# A nanobody against an actinomycete collagen-like protein

The target was a collagen-like protein from Actinomycetes, possibly a single domain of it: MLVAAMLMGTVSTQATAGGGGGHEGDGNCSHTCPHGPQGPPGPPGPPGPPGPPGPPGPTLPTLIVQETYTLTSGLNTGIAVCPPGTVITGGGMKTPLGGNNLTVQVYESYPSADNTWTLSFNNSASTTGSYVVYAICLPVTPAS

The starting binder was a 112-residue nanobody (VHH): EVQLVESGGGLVQAGGSLRLSCVASGIDLALSTNAWYRQPPGNERDWVATINDDNPTYADSVKGRFTVSRDNAKNTLYLQMNSLEPEDTATYYCWDSKAQIWGQGTLVTVSS

This is the structural model for those sequences.
Amino acid sequence: MLVAAMLMGTVSTQATAGGGGGHEGDGNCSHTCPHGPQGPPGPPGPPGPPGPPGPPGPTLPTLIVQETYTLTSGLNTGIAVCPPGTVITGGGMKTPLGGNNLTVQVYESYPSADNTWTLSFNNSASTTGSYVVYAICLPVTPAS
Amino acid sequence: EVQLVESGGGLVQAGGSLRLSCVASGIDLALSTNAWYRQPPGNERDWVATINDDNPTYADSVKGRFTVSRDNAKNTLYLQMNSLEPEDTATYYCWDSKAQIWGQGTLVTVSS
Repeated sequence: MLVAAMLMGTVSTQATAGGGGGHEGDGNCSHTCPHGPQGPPGPPGPPGPPGPPGPPGPTLPTLIVQETYTLTSGLNTGIAVCPPGTVITGGGMKTPLGGNNLTVQVYESYPSADNTWTLSFNNSASTTGSYVVYAICLPVTPAS
Repeated sequence: EVQLVESGGGLVQAGGSLRLSCVASGIDLALSTNAWYRQPPGNERDWVATINDDNPTYADSVKGRFTVSRDNAKNTLYLQMNSLEPEDTATYYCWDSKAQIWGQGTLVTVSS
């Protein structure tokens, strides 16, 4: 604070003008002040703020599982399955075409179980070879 | 019948090396993801390393010391373990994603 001034400021400075001018509250009850006991002390102040958050816990690495399948014309369906102690968090596929050149149309890509990604697609070309289904797995339940 | 059989475990002094093998039958390891896990005595099974399409990934605790590899002609998964520490003591298991099976495990004990 700067100073004494403020102020008090001032002091004491004088937020005045309450009823009765110089009467700041009941400093002098010339009229009807009873000889009763003083009021109780004010309540305790509020609790202090919460402490800061703790540090982040350690993270376990994700595991990427992949399964290779034969690519045929028409409908293809493949799965990838996470190991025990992990759960599925994502999935995908890769084809030998280096990305879709408009001949692969995905019908389904979804977690078909807690540990399984299922992917179904149409291949409208006569191109064959292999494709890969991926599962991205997160370790769970390390407490056991 | 589908089977994974680990071997190569044993007792080794700290700083030593071991090579674990996991021979597969009834499945083709080249078509799936394979992993090594380990279970320290009295603890949970922990991930160690994964290999898919010849791209290995490692747990931080073993990076630079362990190397996973696969010989598709022999249908065998390997774990080369160097600079072994007492904390590496565990039963080591191999796993195959397509068959969703574990081997029976091979015990590695690292003495100080």

The site centred on the target strand from L63 to T68, with the preceding loop at P61 and a neighbouring patch from V81 to P84. In the starting model, the binder's L31 and T33 in CDR1 paired with the backbone of target T68 and Q66. CDR2 lay over target L63, I64 and Q66, while CDR3 reached target E67 and the neighbouring patch.

Numbering is sequential along each chain and follows no antibody scheme, and every edit was made in the binder. All structures here were predicted, and every binding outcome was inferred from them without any measurement.

## Along the strand, from E67 to L63

The first variant combined N34Q with K98H in CDR3 and ranked higher than the start. Position 34 had no consistent contact with the target as either residue. K98 had rested against target E67, hydrogen-bonded to it through its own backbone, and also bonded to the backbone of target T68. H98 kept the backbone bond to E67 and traded the other contacts for a side-chain bond to that glutamate. A histidine ring is a reasonable donor for a carboxylate, but the two edits were never separated. Both were carried forward in the new incumbent, the best design so far.

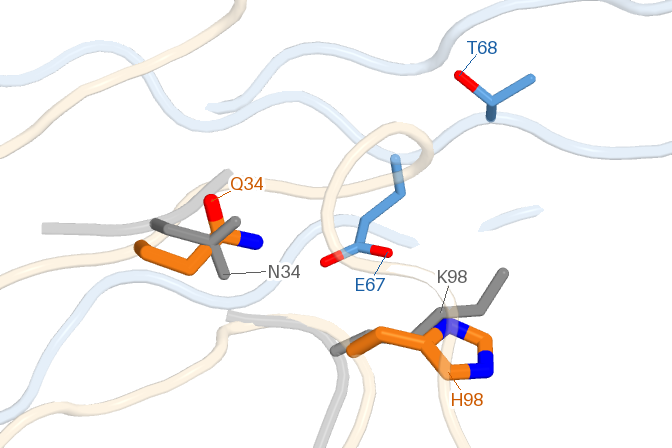
K98H and N34Q with target E67 and T68, showing old side chains in gray, new ones in orange and target residues in blue. The close-ups each come from a single predicted structure, whose polar contacts are dashed; only those that persist from model to model count as bonds in the text.

With T50V in CDR2, predicted affinity rose sharply. Threonine had only grazed target L63 and I64, whereas valine settled against L63. The two side chains have nearly the same shape, so the likely benefit was in offering leucine a methyl group in place of a hydroxyl. Elsewhere, binder W47 gained contact with target P139 and binder N52 with target I64, while H98 exchanged its backbone bond to target E67 for packing. V50 joined the incumbent.

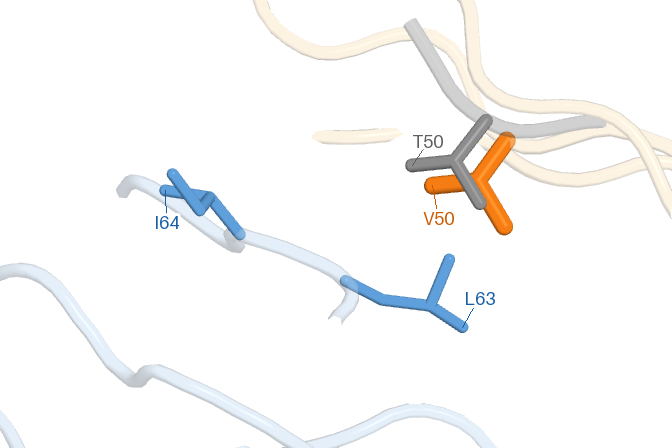
T50V beside target L63 and I64.

N52L, further along CDR2, was predicted to diminish binding and was dropped. Leucine lay against target I64 and Q66 just as asparagine had. Binder D53 gained a hydrogen bond to target Q66, and H98 went back from packing to a backbone bond with target E67. These shifts did not clearly explain the loss, though an amide may suit the polar surroundings of a glutamine and a strand backbone better than a hydrocarbon does.

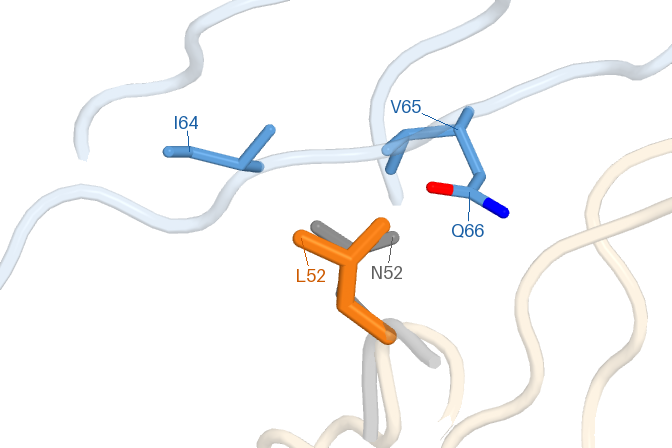
N52L with target I64, V65 and Q66.

## CDR1 and the far end of CDR2

S32N in CDR1 was predicted to destabilize the complex severely. Serine had made only glancing contact with target Q66 and E67. Asparagine pressed against E67 and hydrogen-bonded to the backbone of target T68, but its binder neighbour L31 lost its backbone-to-backbone pairing with T68 and bonded to that residue differently. The larger side chain may have made its contacts at the expense of main-chain alignment. The incumbent kept serine.

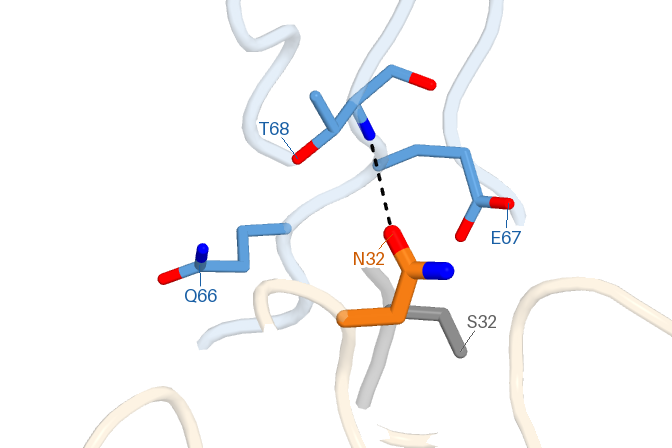
S32N alongside target Q66, E67 and T68.

P56A in CDR2 was predicted to boost binding. Neither proline nor alanine held a contact with the target, so the effect was probably indirect. Binder N52 gave up its packing against target I64, and both N52 and D54 gained hydrogen bonds to target Q66. Removing the proline ring frees the backbone, which may have let the loop present these polar groups more favorably. This variant became the incumbent.

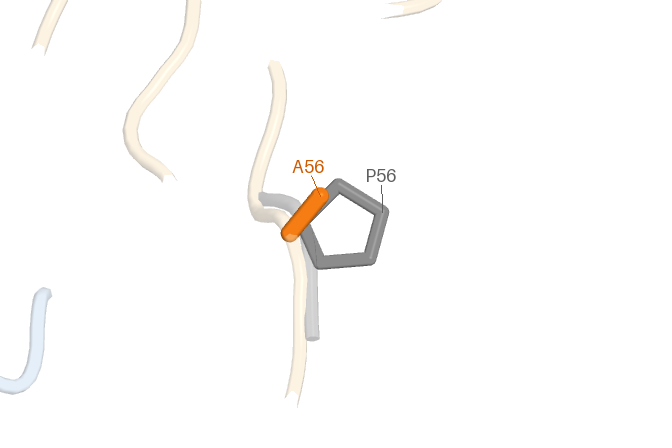
P56A, with no target residue near enough to be drawn.

Pairing S32V in CDR1 with Y58S in CDR2 gave a variant that ranked far lower. V32 leaned on target E67, and the backbone of binder L31 gained a bond to target T68. Y58 had only brushed target P61, a touch that serine did not maintain, and binder T57 lost its packing there too. Crowding at position 32 and loosening around P61 were both plausible causes, and neither edit was kept.

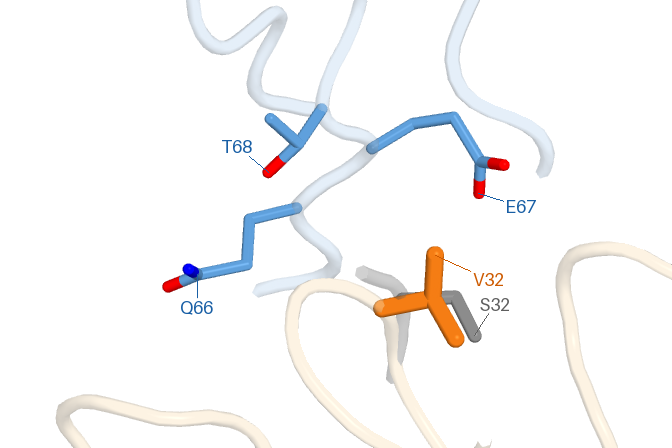
S32V near target Q66, E67 and T68.

L31Q in CDR1 was predicted to be tolerated, with no gain that would displace the incumbent. Like leucine, glutamine paired with the backbone of target T68 and lay against that residue. A main-chain hydrogen bond needs no particular side chain, which probably explained why a polar residue could stand in for a hydrophobic one.

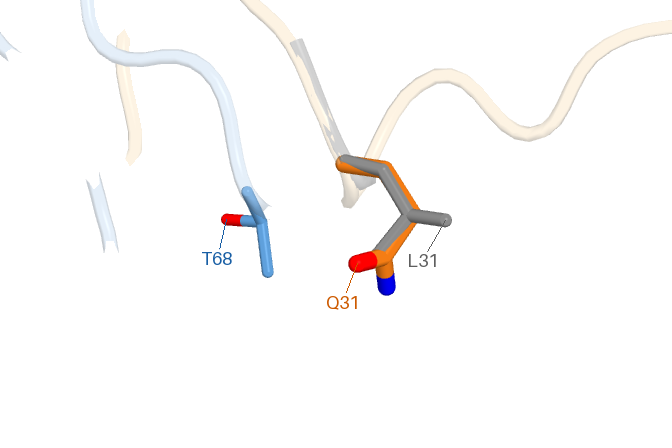
L31Q next to target T68.

## The P83–P84 loop and the adjacent strands

S32Y in CDR1 together with W95G in CDR3 was predicted to be highly damaging. In the incumbent, S32 sat lightly by target Q66 and E67, and W95 lay against target P83 and P84. The variant could not be placed reliably on the target, so its contacts could not be read. It added bulk beside the strand and removed a broad ring from the prolines, and this comparison alone could not apportion the loss.

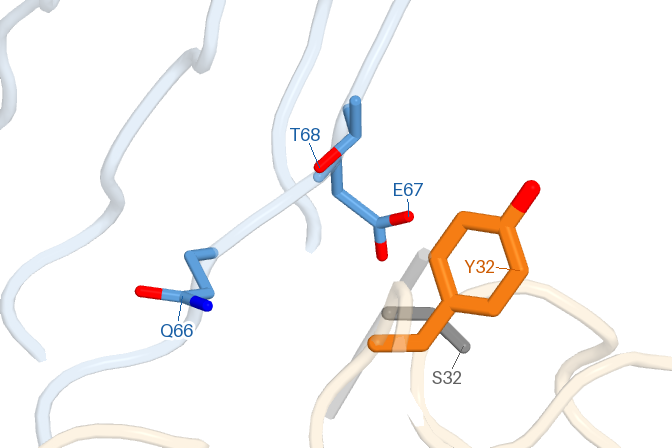
S32Y with target Q66, E67 and T68.

Predicted affinity fell when N52P in CDR2 was combined with S97V in CDR3. P52 touched target I64 and Q66 but lacked asparagine's hydrogen bonds to Q66 and the I64 backbone. V97 lost serine's bond to target E67 and instead met target V65 and V81. Binder T33 gained backbone pairing with target Q66, while binder D54 lost its bond to Q66 and Q100 its contact with V81. The new nonpolar contacts apparently did not repay what was lost, though either edit could have been responsible.

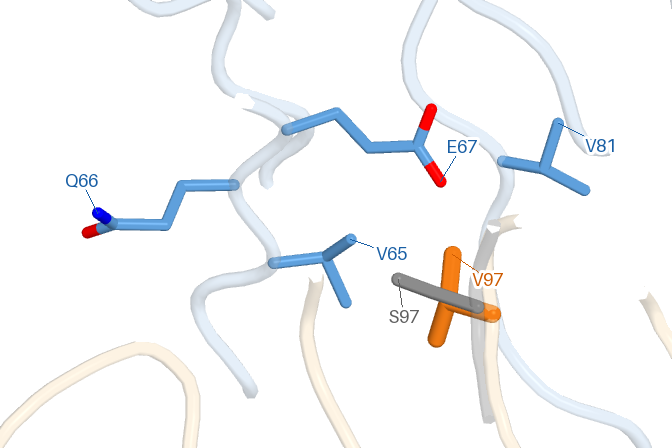
S97V among target V65, Q66, E67 and V81.

W95G on its own ranked far below the incumbent. With the tryptophan gone from target P83 and P84, the prediction again gave no trustworthy binding arrangement, so this edit was sufficient for a large loss without S32Y. Aromatic faces fit well against proline rings, and glycine offers no comparable surface.

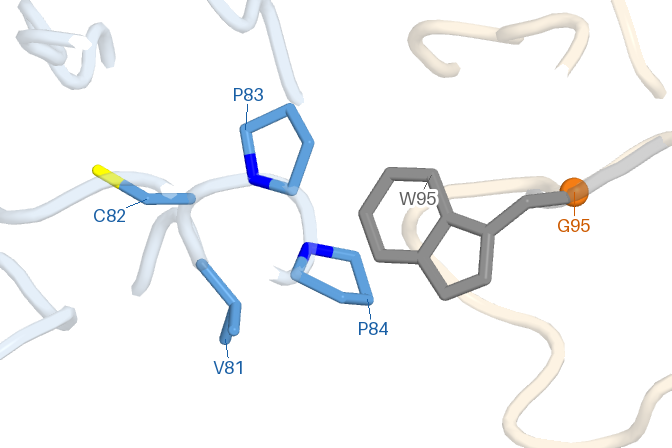
W95G, with the variant laid onto the earlier design's pose, beside target V81, C82, P83 and P84.

## Across the site, from T68 to T62

L31K left predicted affinity essentially unchanged, and the incumbent stayed. Lysine preserved both the backbone pairing and the packing with target T68, while binder W95 picked up a contact with target C82. Leucine, glutamine and lysine had now performed alike, suggesting that this CDR1 position contributed mainly through its backbone.

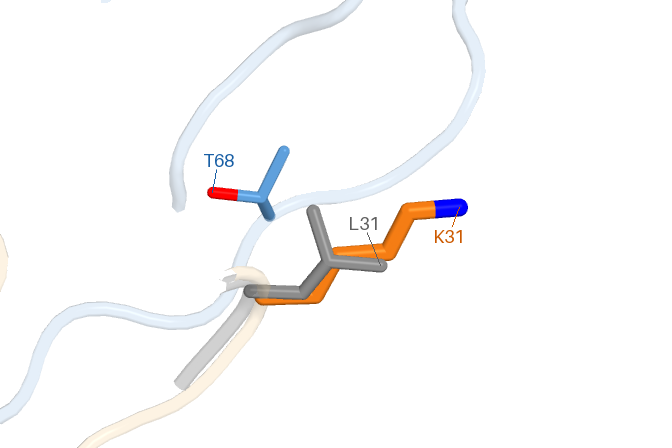
L31K next to target T68.

The variant carrying L31F and the reversion V50T was predicted to diminish binding greatly. F31 made the same contacts with target T68 as leucine had. T50, however, only skimmed target L63, and binder W47 lost target P139, undoing gains that had come with valine. Because the threonine-to-valine exchange had already been tested alone, position 50 was the likelier cause, although a cost from phenylalanine could not be excluded.

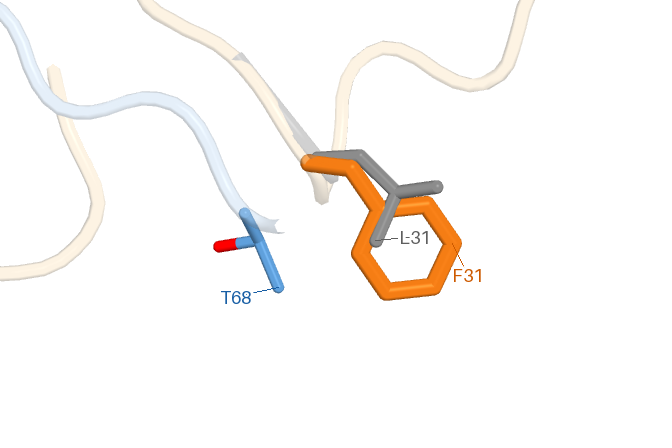
L31F beside target T68.

T33W in CDR1 and Q100L in CDR3 were together predicted to destabilize the complex strongly. T33 had fitted against target V65 while hydrogen-bonding to the backbone of target Q66, and Q100 had rested on target V81. No dependable pose emerged for the variant. Tryptophan lacks threonine's hydroxyl and may have been too large so close to the strand, but neither edit was tested separately.

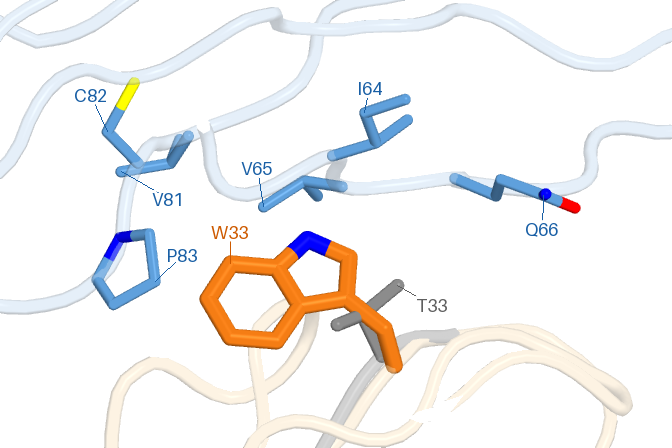
T33W, with the variant laid onto the earlier design's pose, near target I64 to Q66 and V81 to P83.

With S32N in CDR1 and N52F in CDR2, predicted affinity fell steeply. N32 again lay against target E67, and the backbone of binder L31 gained a bond to target T68. F52 covered target I64 and Q66 without asparagine's hydrogen bonds, and binder D54 lost its bond to Q66 as well. S32N had been very costly alone, so it was unclear how much the phenylalanine added.

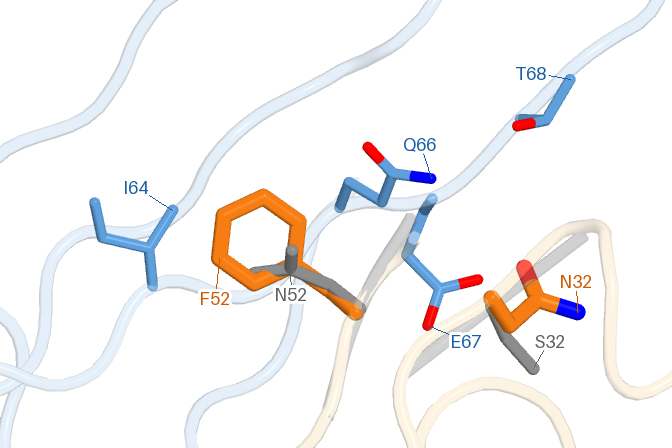
N52F and S32N with target I64, Q66, E67 and T68.

The single CDR3 edit S97H was predicted to be very damaging. Serine had hydrogen-bonded to target E67, whereas the histidine variant's position on the target was too uncertain to assign contacts. Histidine could bond to that glutamate from position 98, so the difficulty at 97 was perhaps a matter of room or orientation.

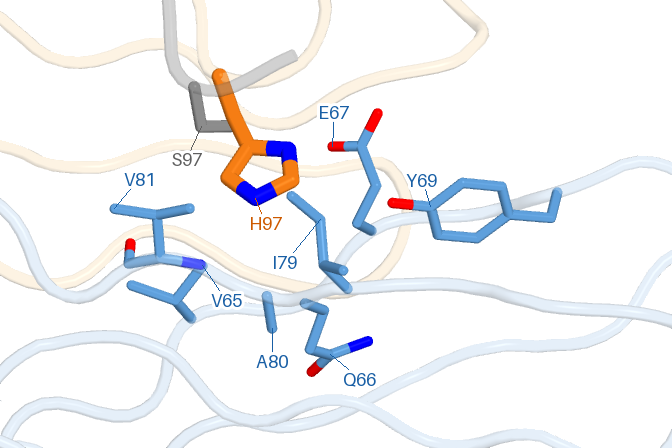
S97H amid target V65, Q66, E67, Y69 and I79 to V81.

W95V, also in CDR3, ranked much lower than the incumbent. Valine made no lasting target contact where tryptophan had covered P83 and P84. In the binder framework, Y37 gained contact with target P83 and W47 lost target P61. Taken with the glycine result, this suggested that the position needed the reach and flat face of a large ring, and that hydrophobicity alone was insufficient.

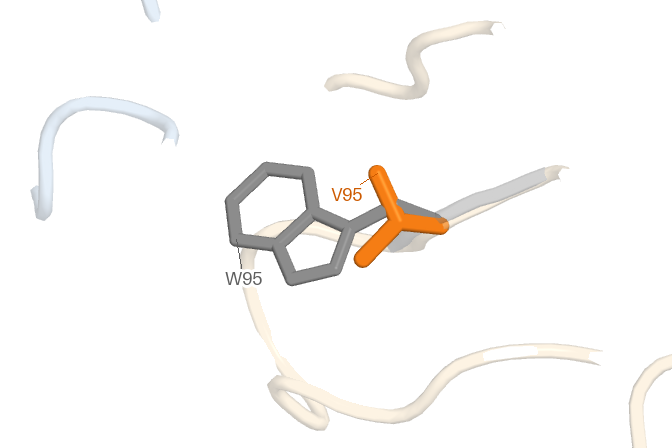
W95V, with the old binder laid onto the new pose and no target residue near enough to be drawn.

V50Y and N52T, both in CDR2, were predicted to destabilize the complex substantially. Y50 still met target L63 and added hydrogen bonds to the backbone of target T62 and I64. T52 kept the bond to the I64 backbone and the packing against target Q66, but neither it nor binder D54 now bonded to Q66, and binder W47 lost target P139. Those losses may have outweighed tyrosine's new bonds, with each edit's share unresolved.

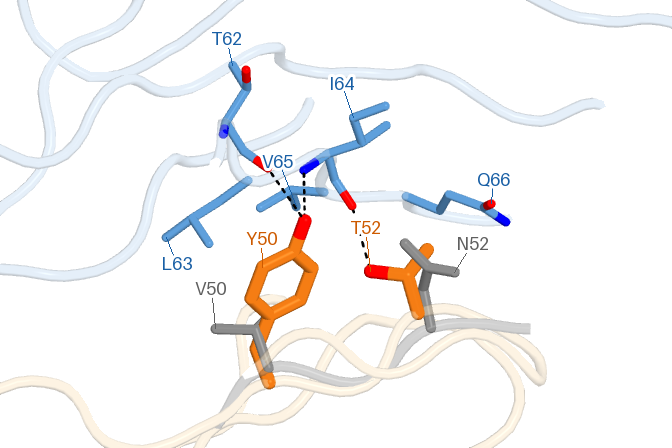
N52T and V50Y along target T62 to Q66.

## The interface as a whole

The best design overall carried N34Q, T50V, P56A and K98H, and it ranked far higher than the start, with a confidently predicted interface.

Its sequence was: EVQLVESGGGLVQAGGSLRLSCVASGIDLALSTQAWYRQPPGNERDWVAVINDDNATYADSVKGRFTVSRDNAKNTLYLQMNSLEPEDTATYYCWDSHAQIWGQGTLVTVSS

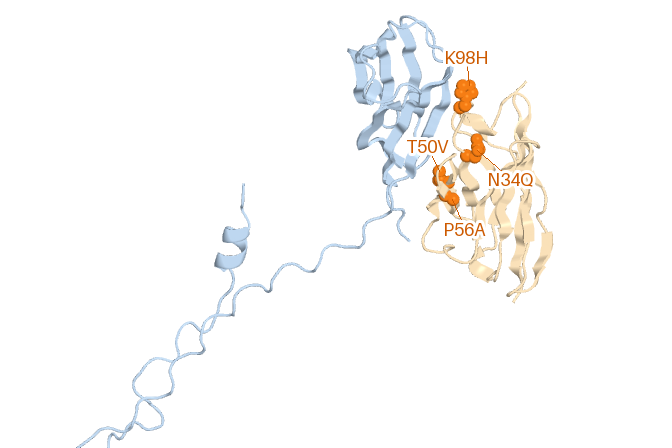
The whole final complex, with the target in pale blue, the binder in pale orange and the side chains that differ from the start as orange spheres.

The predictions favored a binder with well-fitted nonpolar contacts on either side of a hydrogen-bonded stretch. The clearest preferences were tryptophan at binder position 95, against target P83 and P84, and a compact valine at 50, against target L63. Around them, binder Y37 and W102 met target P84, Q100 met target V81, and W47 and T57 covered target P61 and L63, with W47 also reaching P139. None of these supporting positions was edited alone.

Along the strand, the models favored polar binder side chains: T33 for the backbone of target Q66, N52 for Q66 and the I64 backbone, D54 for Q66, and S97 and H98 for target E67. Alanine was preferred to proline at 56, apparently by helping CDR2 engage Q66, while the benefit of H98 was seen only together with Q34. Position 31 accepted leucine, glutamine or lysine, each keeping the backbone pairing with target T68.

The predictions argued against shrinking W95, returning to threonine at 50, placing leucine at 52 or histidine at 97, and enlarging S32. Bulky aromatics at 33, 50 and 52 also fared poorly, though only in paired edits. Several variants made new contacts and still ranked lower, so the safer course for predicted binding was to preserve the backbone pairing and the hydrogen bonds to target Q66 and E67.